The target is small nuclear ribonucleoprotein Sm D2.

Target sequence: MSTDPKIQELLTKPRNELTEYEIAQLEEHEFSAGPLSILQTAVRSHTQVLISIRNNRKLLARVKAFDRHCNMVLENVKEMWTETPRLANGKKGRPVNKDRFISKMFLRGDSVILVLLS

Starting minibinder sequence: SDYSKVTYEELEKILKEAEEKEEEKDSPEEKRILERQRSGLKYIKKNGGSQRILRALKEMIEWVLSEL

Predicted starting complex, target first:
Amino acid sequence: MSTDPKIQELLTKPRNELTEYEIAQLEEHEFSAGPLSILQTAVRSHTQVLISIRNNRKLLARVKAFDRHCNMVLENVKEMWTETPRLANGKKGRPVNKDRFISKMFLRGDSVILVLLS
Amino acid sequence: SDYSKVTYEELEKILKEAEEKEEEKDSPEEKRILERQRSGLKYIKKNGGSQRILRALKEMIEWVLSEL
Repeated sequence: MSTDPKIQELLTKPRNELTEYEIAQLEEHEFSAGPLSILQTAVRSHTQVLISIRNNRKLLARVKAFDRHCNMVLENVKEMWTETPRLANGKKGRPVNKDRFISKMFLRGDSVILVLLS
Repeated sequence: SDYSKVTYEELEKILKEAEEKEEEKDSPEEKRILERQRSGLKYIKKNGGSQRILRALKEMIEWVLSEL
């Protein structure tokens, strides 16, 4: 017996039959120990996360909110990437690290590869 | 209030208001933020979004309005 009986009862209902309070209870349970617990920890402790996204970009940011699809509202984002210039002889040059600041950002969950606490 | 549901209609309304105000002010930083917010709203309208994310998006749009 590892799951709260109230949570077990909520899991038997279709989501459209749940109140907002009941949905919040299920989300708290889901995020406390599951794969998204890193994001819940970061939101609660106001700490930064490092997010690898598609397109070889990394984001260092504070997570304001997230959902089960990894959609995120981010703040104080440092976007980082590497560019490899093409030399005159057609060969690749030395990689250059680039970054920029984004004060507020919505991040689609389908862009997320990996999330780490920083 | 924090307990009321945020609707897509409400988000569309405040986002449109912010976009119109930004257009008058010609504020490049706010323009970039709003473009990302518009893209995000379109995405979650198609795929579904939780109240957690809808409330946060609303707060972000309201913050942009306050800066304009």

Every structure and binding outcome here comes from computation, and none has been measured.

Q: After K13E, does the binder attach better than the baseline, the best design so far and at this point the starting sequence?

A: No, it is predicted to attach about as before. Neither lysine nor glutamate at this spot in the binder's first helix keeps a steady contact with the target, which probably explains why reversing the charge matters little. The baseline stays.

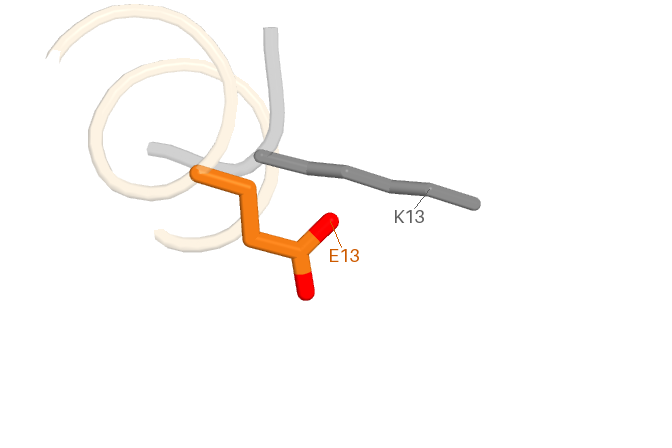
K13E, with the old side chain in gray and the new in orange; target residues, blue in close-ups, are too distant to appear here. Only one of the repeated predictions is pictured each time, with dashes for its possible hydrogen bonds; the discussion ignores those that don't recur across predictions.

Q: Does I44V+R52Y tighten or loosen the modelled complex?

A: It loosens the modelled complex and is set aside. In the baseline, the binder's Ile44 in helix 2 rests against target Phe106. Its Arg52 in helix 3 lies against target Glu27 and Phe31, forms a salt bridge with Glu27, and hydrogen-bonds to Gln40 and the Phe66 backbone. The mutant cannot be placed reliably, and this pairing does not separate the two changes.

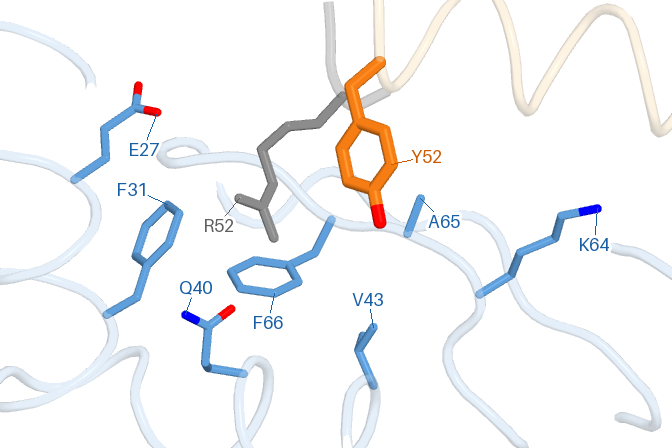
R52Y, with target residues including Glu27, Phe31, Gln40 and Phe66.

Q: Does E59F improve the binder's affinity?

A: No, predicted affinity drops, so Glu59 stays. This residue in the binder's third helix forms a salt bridge with target Lys64, which an uncharged phenylalanine cannot do. That loss is a plausible cause, although the mutant's position on the target is uncertain.

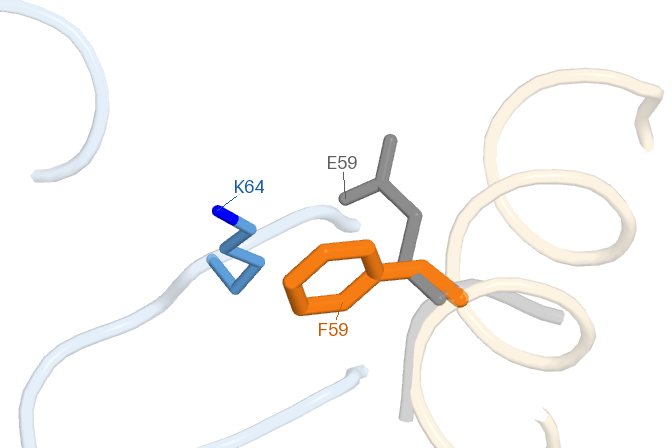
E59F beside target Lys64.

Q: True or false: the I53T mutant would outperform the baseline.

A: False, it is expected to underperform and is dropped. The binder's Ile53, in helix 3, nestles among target Ala65, Phe66, Asn71, Met72, Val73 and Phe106. Threonine is smaller and more polar, so it probably suits this largely hydrophobic strand surface less well. No dependable structure emerges to check that.

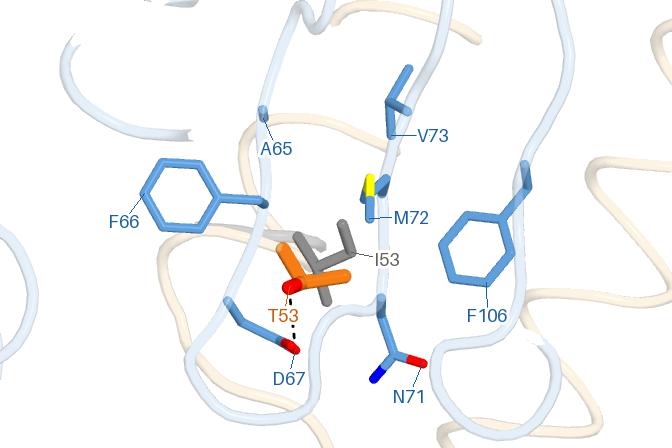
I53T, with target residues including Phe66, Met72, Val73 and Phe106.

Q: Is the E22L mutant likely to gain or lose affinity?

A: Likely neither; predicted affinity holds, and the baseline stands. Position 22 in the binder's first helix has no lasting contact with the target as either glutamate or leucine, so the added hydrophobic surface seems to find no partner.

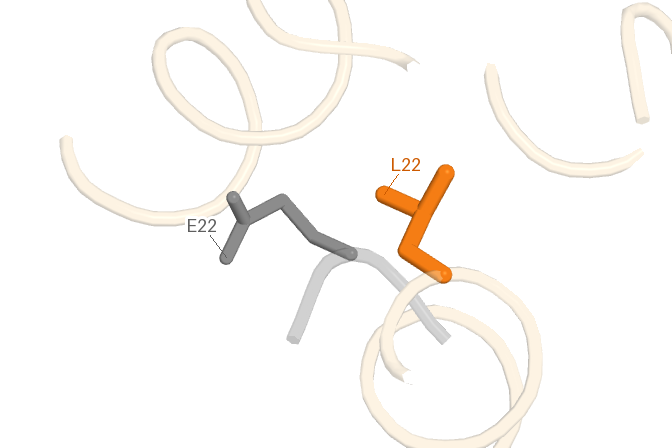
E22L, with no target residue near enough to draw.

Q: Is R52Y alone something I'd regret ordering?

A: Probably; predicted binding gets worse, and the binder keeps Arg52. Tyrosine lacks the charge that pairs with target Glu27, and is unlikely to reproduce the hydrogen bonds to both Gln40 and the Phe66 backbone. The mutant's own contacts are unresolved, but this change is enough to hurt without I44V.

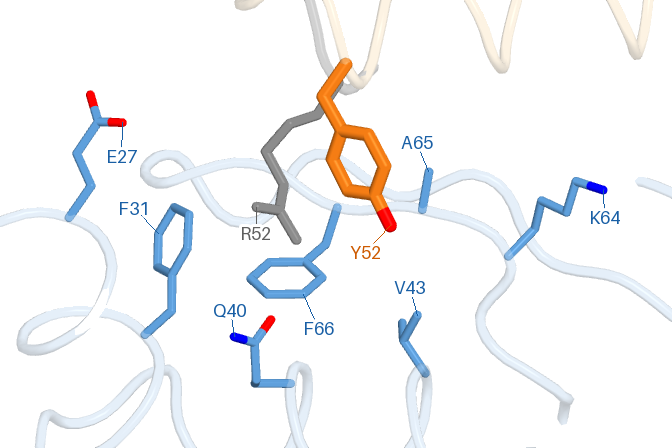
R52Y, with target Glu27, Phe31, Gln40 and Phe66 among the residues drawn.

Q: After Y43V+I53E, does the binder attach better than before?

A: No, it is predicted to attach less well, and neither change is kept. The binder's Tyr43 in helix 2 lies against target Arg108 and Asp110, which a short valine may not reach. Glutamate at binder position 53 would bring a charge into the hydrophobic patch. Either could be responsible, and the mutant has no trustworthy bound arrangement.

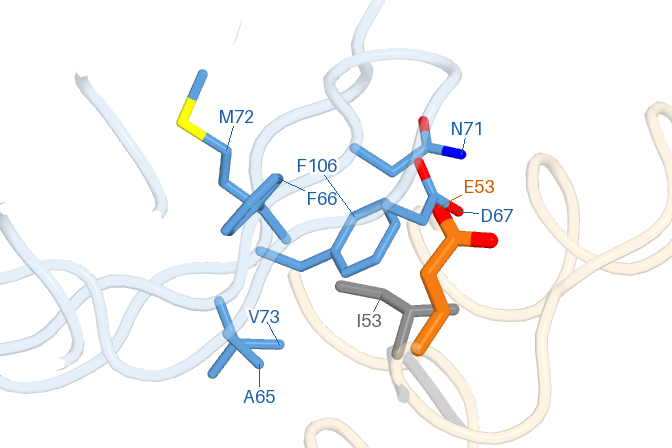
I53E laid onto the earlier design's pose, with target residues including Phe66, Asp67, Met72 and Phe106.

Q: In the model, does R36W tighten or loosen the complex?

A: It loosens the modelled complex, so the baseline remains. The binder's Arg36, in helix 2, touches target Met105 but sits near the positive charge of target Arg100. Tryptophan removes that likely repulsion, yet may be too bulky for the site. With the mutant's placement unsettled, this is only an inference.

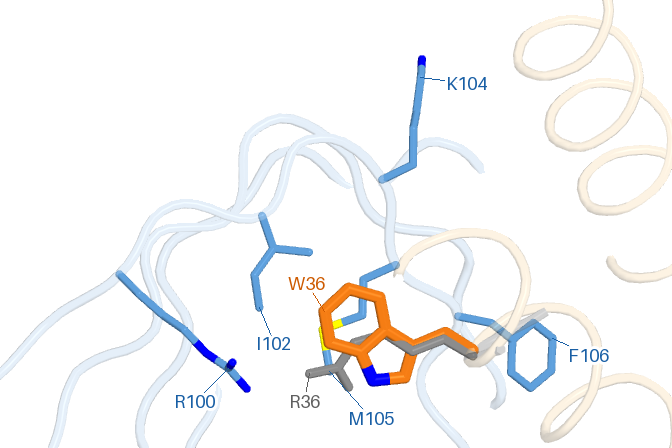
R36W, with target Arg100, Ile102, Lys104, Met105 and Phe106.

Q: Could you tell me whether G49A improves affinity?

A: Yes, predicted affinity improves greatly, and this mutant becomes the baseline. Gly49, in a binder loop, only grazes target Asp67, while alanine also brushes His69 and Asn71. The binder's Ser50 gains a backbone hydrogen bond to Asp67, and its Leu57 takes over from Ile53 against target Val73 and Phe106. Since alanine's own contacts are light, the gain may come from steadying the loop with very little added bulk.

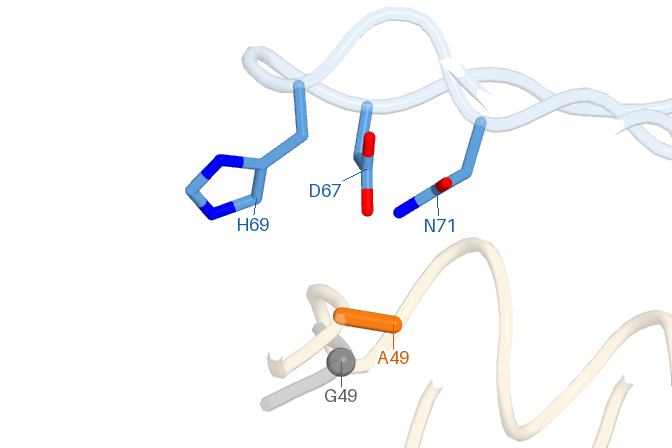
G49A beside target Asp67, His69 and Asn71.

Q: True or false: Y3L+E29L would outperform the baseline.

A: False, it is predicted to underperform by a wide margin and is discarded. In the current baseline, the binder's Tyr3, in the N-terminal loop, leans on the target helix at Glu20, Tyr21 and Ala24, and its Glu29 in helix 2 skims target Ser103. Neither leucine holds a contact, and binder Arg32 now sits near the like-charged target Arg100. The lost ring is a suspect, though both changes may contribute.

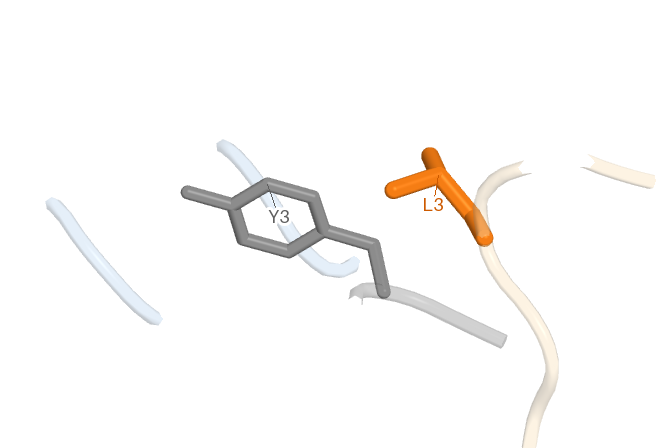
Y3L, with the old binder laid onto the new pose and no target residue close enough to draw.

Q: Is Y3R likely to gain or lose affinity?

A: It is expected to lose affinity, so the binder keeps Tyr3. Arginine might seem a match for target Glu20, but it forms no steady contact, and the packing against Glu20, Tyr21 and Ala24 disappears. Binder Arg32 again approaches target Arg100. This patch appears to prefer tyrosine's flat ring to a flexible, charged chain.

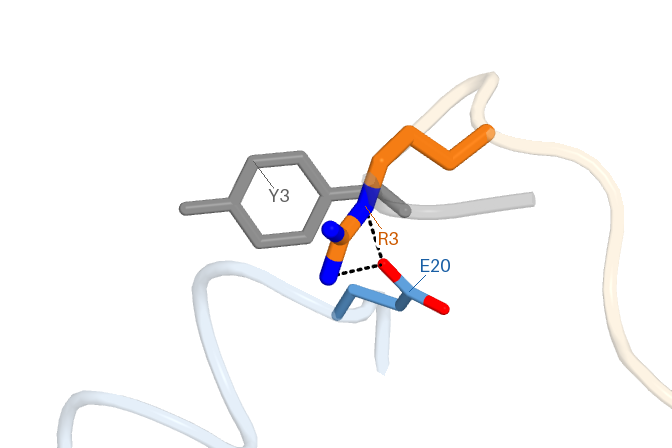
Y3R and target Glu20, with the old binder laid onto the new pose.

Q: Would I regret ordering R36N, binding-wise?

A: No, it improves predicted binding and joins G49A in the baseline. The binder's Arg36 was touching target Ile102, close to Arg100. Asparagine instead settles against target Met105 and Phe106 and hydrogen-bonds to the Phe106 backbone. Binder Met60 gains contact with Phe106, while binder Leu57 eases off it and Val73. Tryptophan also removed the charge and fared worse, so compact size and the hydrogen bond probably matter.

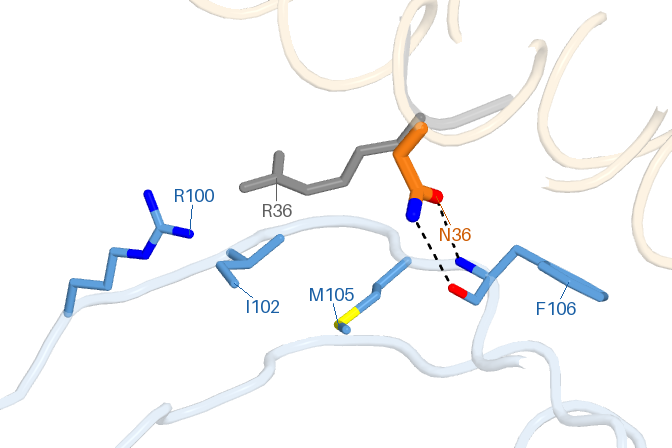
R36N, with target Arg100, Ile102, Met105 and Phe106.

Q: Does the binder attach better after A49K?

A: No, it attaches less well in the model, and Ala49 stays. Lysine gives up alanine's light touches on target Asp67, His69 and Asn71 without forming a salt bridge. The binder's Tyr43 and Ile53 gain contacts, but its Tyr3 slips off target Glu20 and Ala24, and its Lys5 off Glu20. A long side chain in this loop may shift how the binder sits.

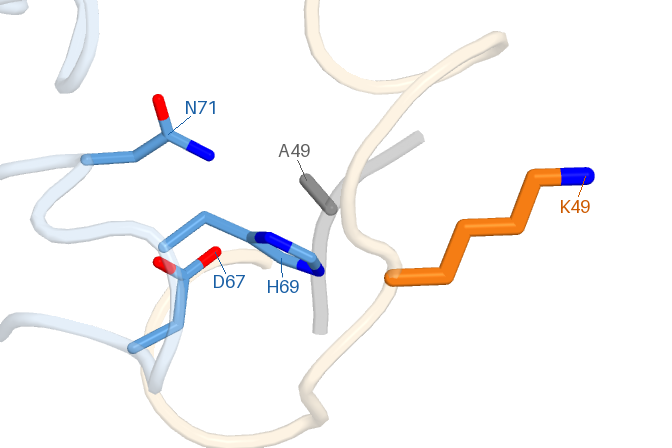
A49K beside target Asp67, His69 and Asn71.

Q: Does I53M tighten or loosen the computed complex?

A: It loosens the computed complex and is left behind. Methionine keeps isoleucine's contacts with target Phe66, Asp67 and Asn71 but loses Met72. Despite gains elsewhere, including a hydrogen bond from binder Tyr43 to target Asp110, binder Tyr3 parts from target Tyr21 and Ala24. Being hydrophobic seems insufficient here, and isoleucine's branched shape may count too.

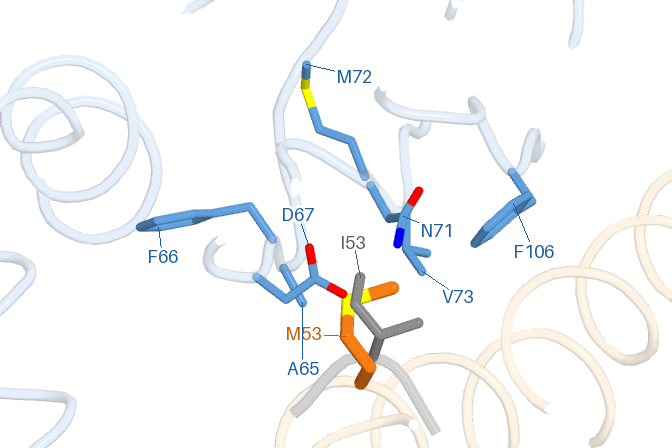
I53M, with target residues including Phe66, Asp67, Asn71 and Met72.

Q: Does D2N+K42E improve affinity for the target?

A: Yes, predicted affinity improves, and both changes enter the baseline. Binder position 2, in the N-terminal loop, loses a negative charge, and position 42, in helix 2, turns from positive to negative. Neither holds a target contact before or after, so the contacts do not explain the gain, and neither change can be credited alone.

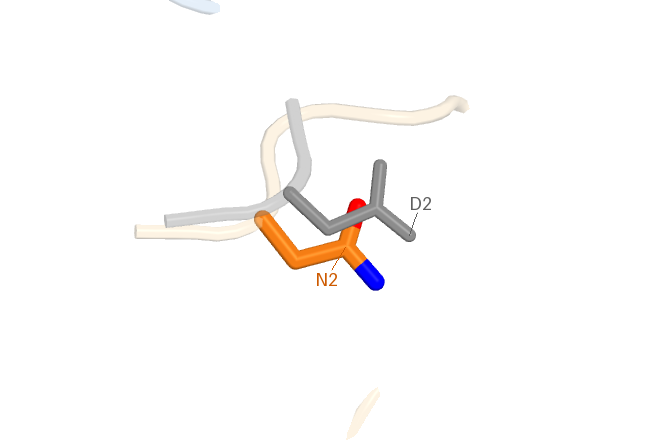
D2N, with no target residue within drawing distance.

Q: True or false: the L57F mutant would outperform the baseline.

A: False, it is predicted to underperform, so Leu57 remains. This leucine in the binder's third helix just grazes target Val73. Phenylalanine reaches target Phe106, and binder Trp63 picks up target Ser103. However, the binder's Asn36 and Met60 lose their packing against Phe106, and its Ser50 loses a hydrogen bond to target Arg68. The larger ring seems to displace useful neighbors.

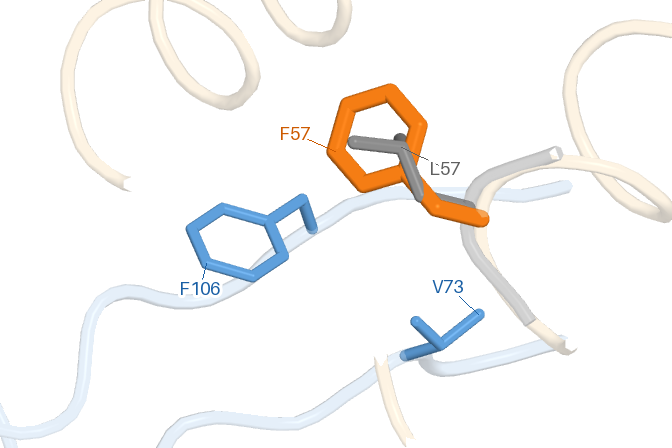
L57F beside target Val73 and Phe106.

Q: Is the Y3D+M60F mutant likely to gain or lose affinity?

A: It is expected to lose a great deal and is not kept. Aspartate at binder position 3 abandons target Glu20, Tyr21 and Ala24, perhaps repelled by Glu20. In binder helix 3, Phe60 retains target Val73 and Lys104 but trades Met105 and Phe106 for Lys64, Leu74 and Glu75. The binder's Ser50 and Arg52 also lose hydrogen bonds. Earlier Tyr3 replacements cast suspicion on Y3D, but the share due to M60F is unknown.

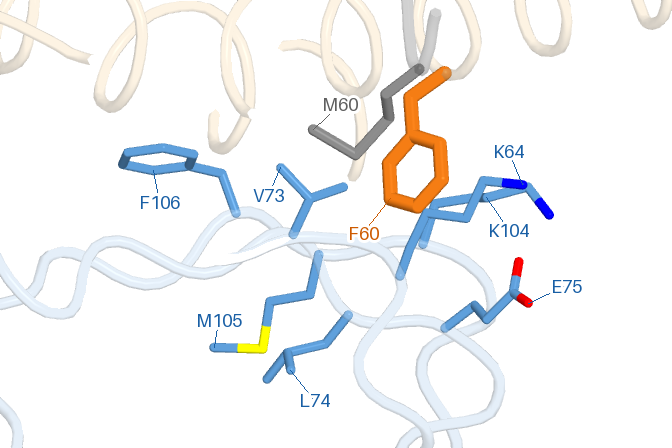
M60F, with target residues including Lys64, Val73, Glu75, Lys104 and Phe106.

Q: Is A49S+E59D an order I'd regret?

A: Probably; predicted binding gets worse, and the baseline stands. The binder's Ser49 gains a hydrogen bond to target Asp67, but its Asp59, shorter than glutamate, loses the salt bridge to target Lys64. Binder Tyr43 gains target Asn71, while binder Tyr3 leaves the target helix. The missing salt bridge fits the E59F result, though neither change is isolated here.

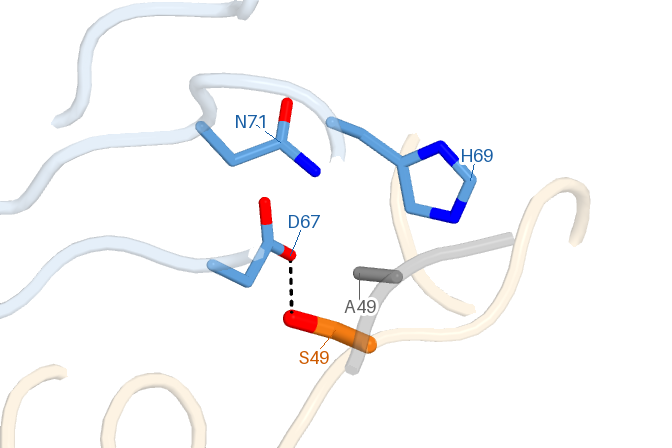
A49S beside target Asp67, His69 and Asn71.

Q: After R32Q, does the binder attach better than before?

A: No, it is predicted to attach about as before, and Arg32 stays. Glutamine removes a positive charge from the binder's second helix near target Arg100, but makes no steady contact of its own. That repulsion apparently costs little.

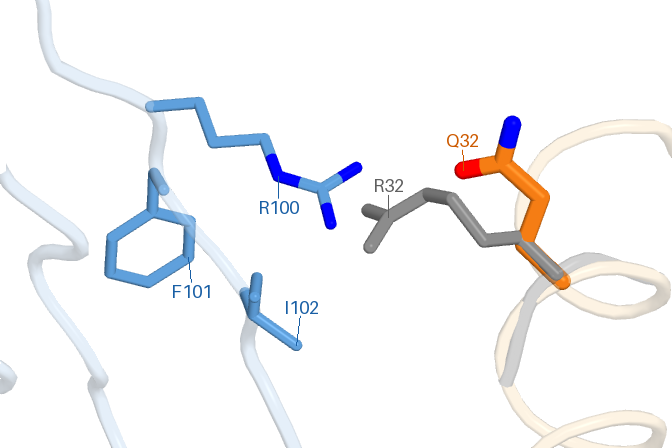
R32Q, with target Arg100, Phe101 and Ile102.

The best design overall carries D2N+R36N+K42E+G49A. It is predicted to bind far better than the start, with a confidently modelled interface.

Its sequence: SNYSKVTYEELEKILKEAEEKEEEKDSPEEKRILENQRSGLEYIKKNGASQRILRALKEMIEWVLSEL

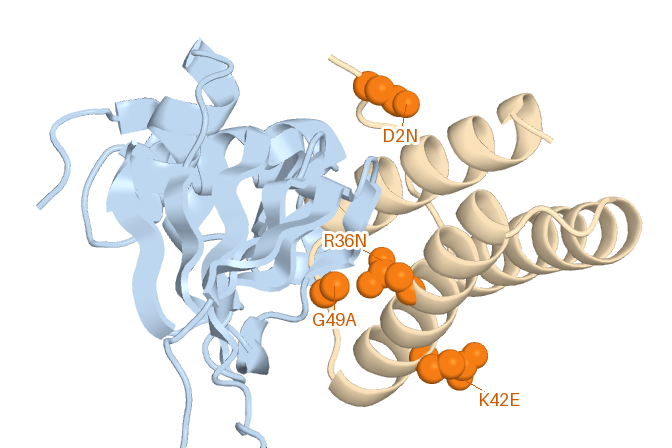
The whole final complex, with the target pale blue, the binder pale orange and the side chains that differ from the start as orange spheres.

Against Sm D2, the predictions favor a binder whose third helix covers the target's strands with Ile53, Ala56 and Met60, while Arg52 and Glu59 form salt bridges with target Glu27 and Lys64. In the binder's second helix, they favor a compact Asn36 that can hydrogen-bond to the target's Phe106 backbone, alongside Tyr43 and Ile44 resting on that same residue. In the binder's loops, they favor a small alanine at 49 and the Tyr3 ring against the target helix. Asn2 and Glu42 are favored as a pair, for reasons the contacts leave open.

The predictions argue against polar or unbranched replacements for the binder's Ile53, and against oversized side chains such as tryptophan at 36, lysine at 49 or phenylalanine at 57. They also disfavor giving up Tyr3, Arg52 or Glu59, so any new contact needs weighing against those it may displace.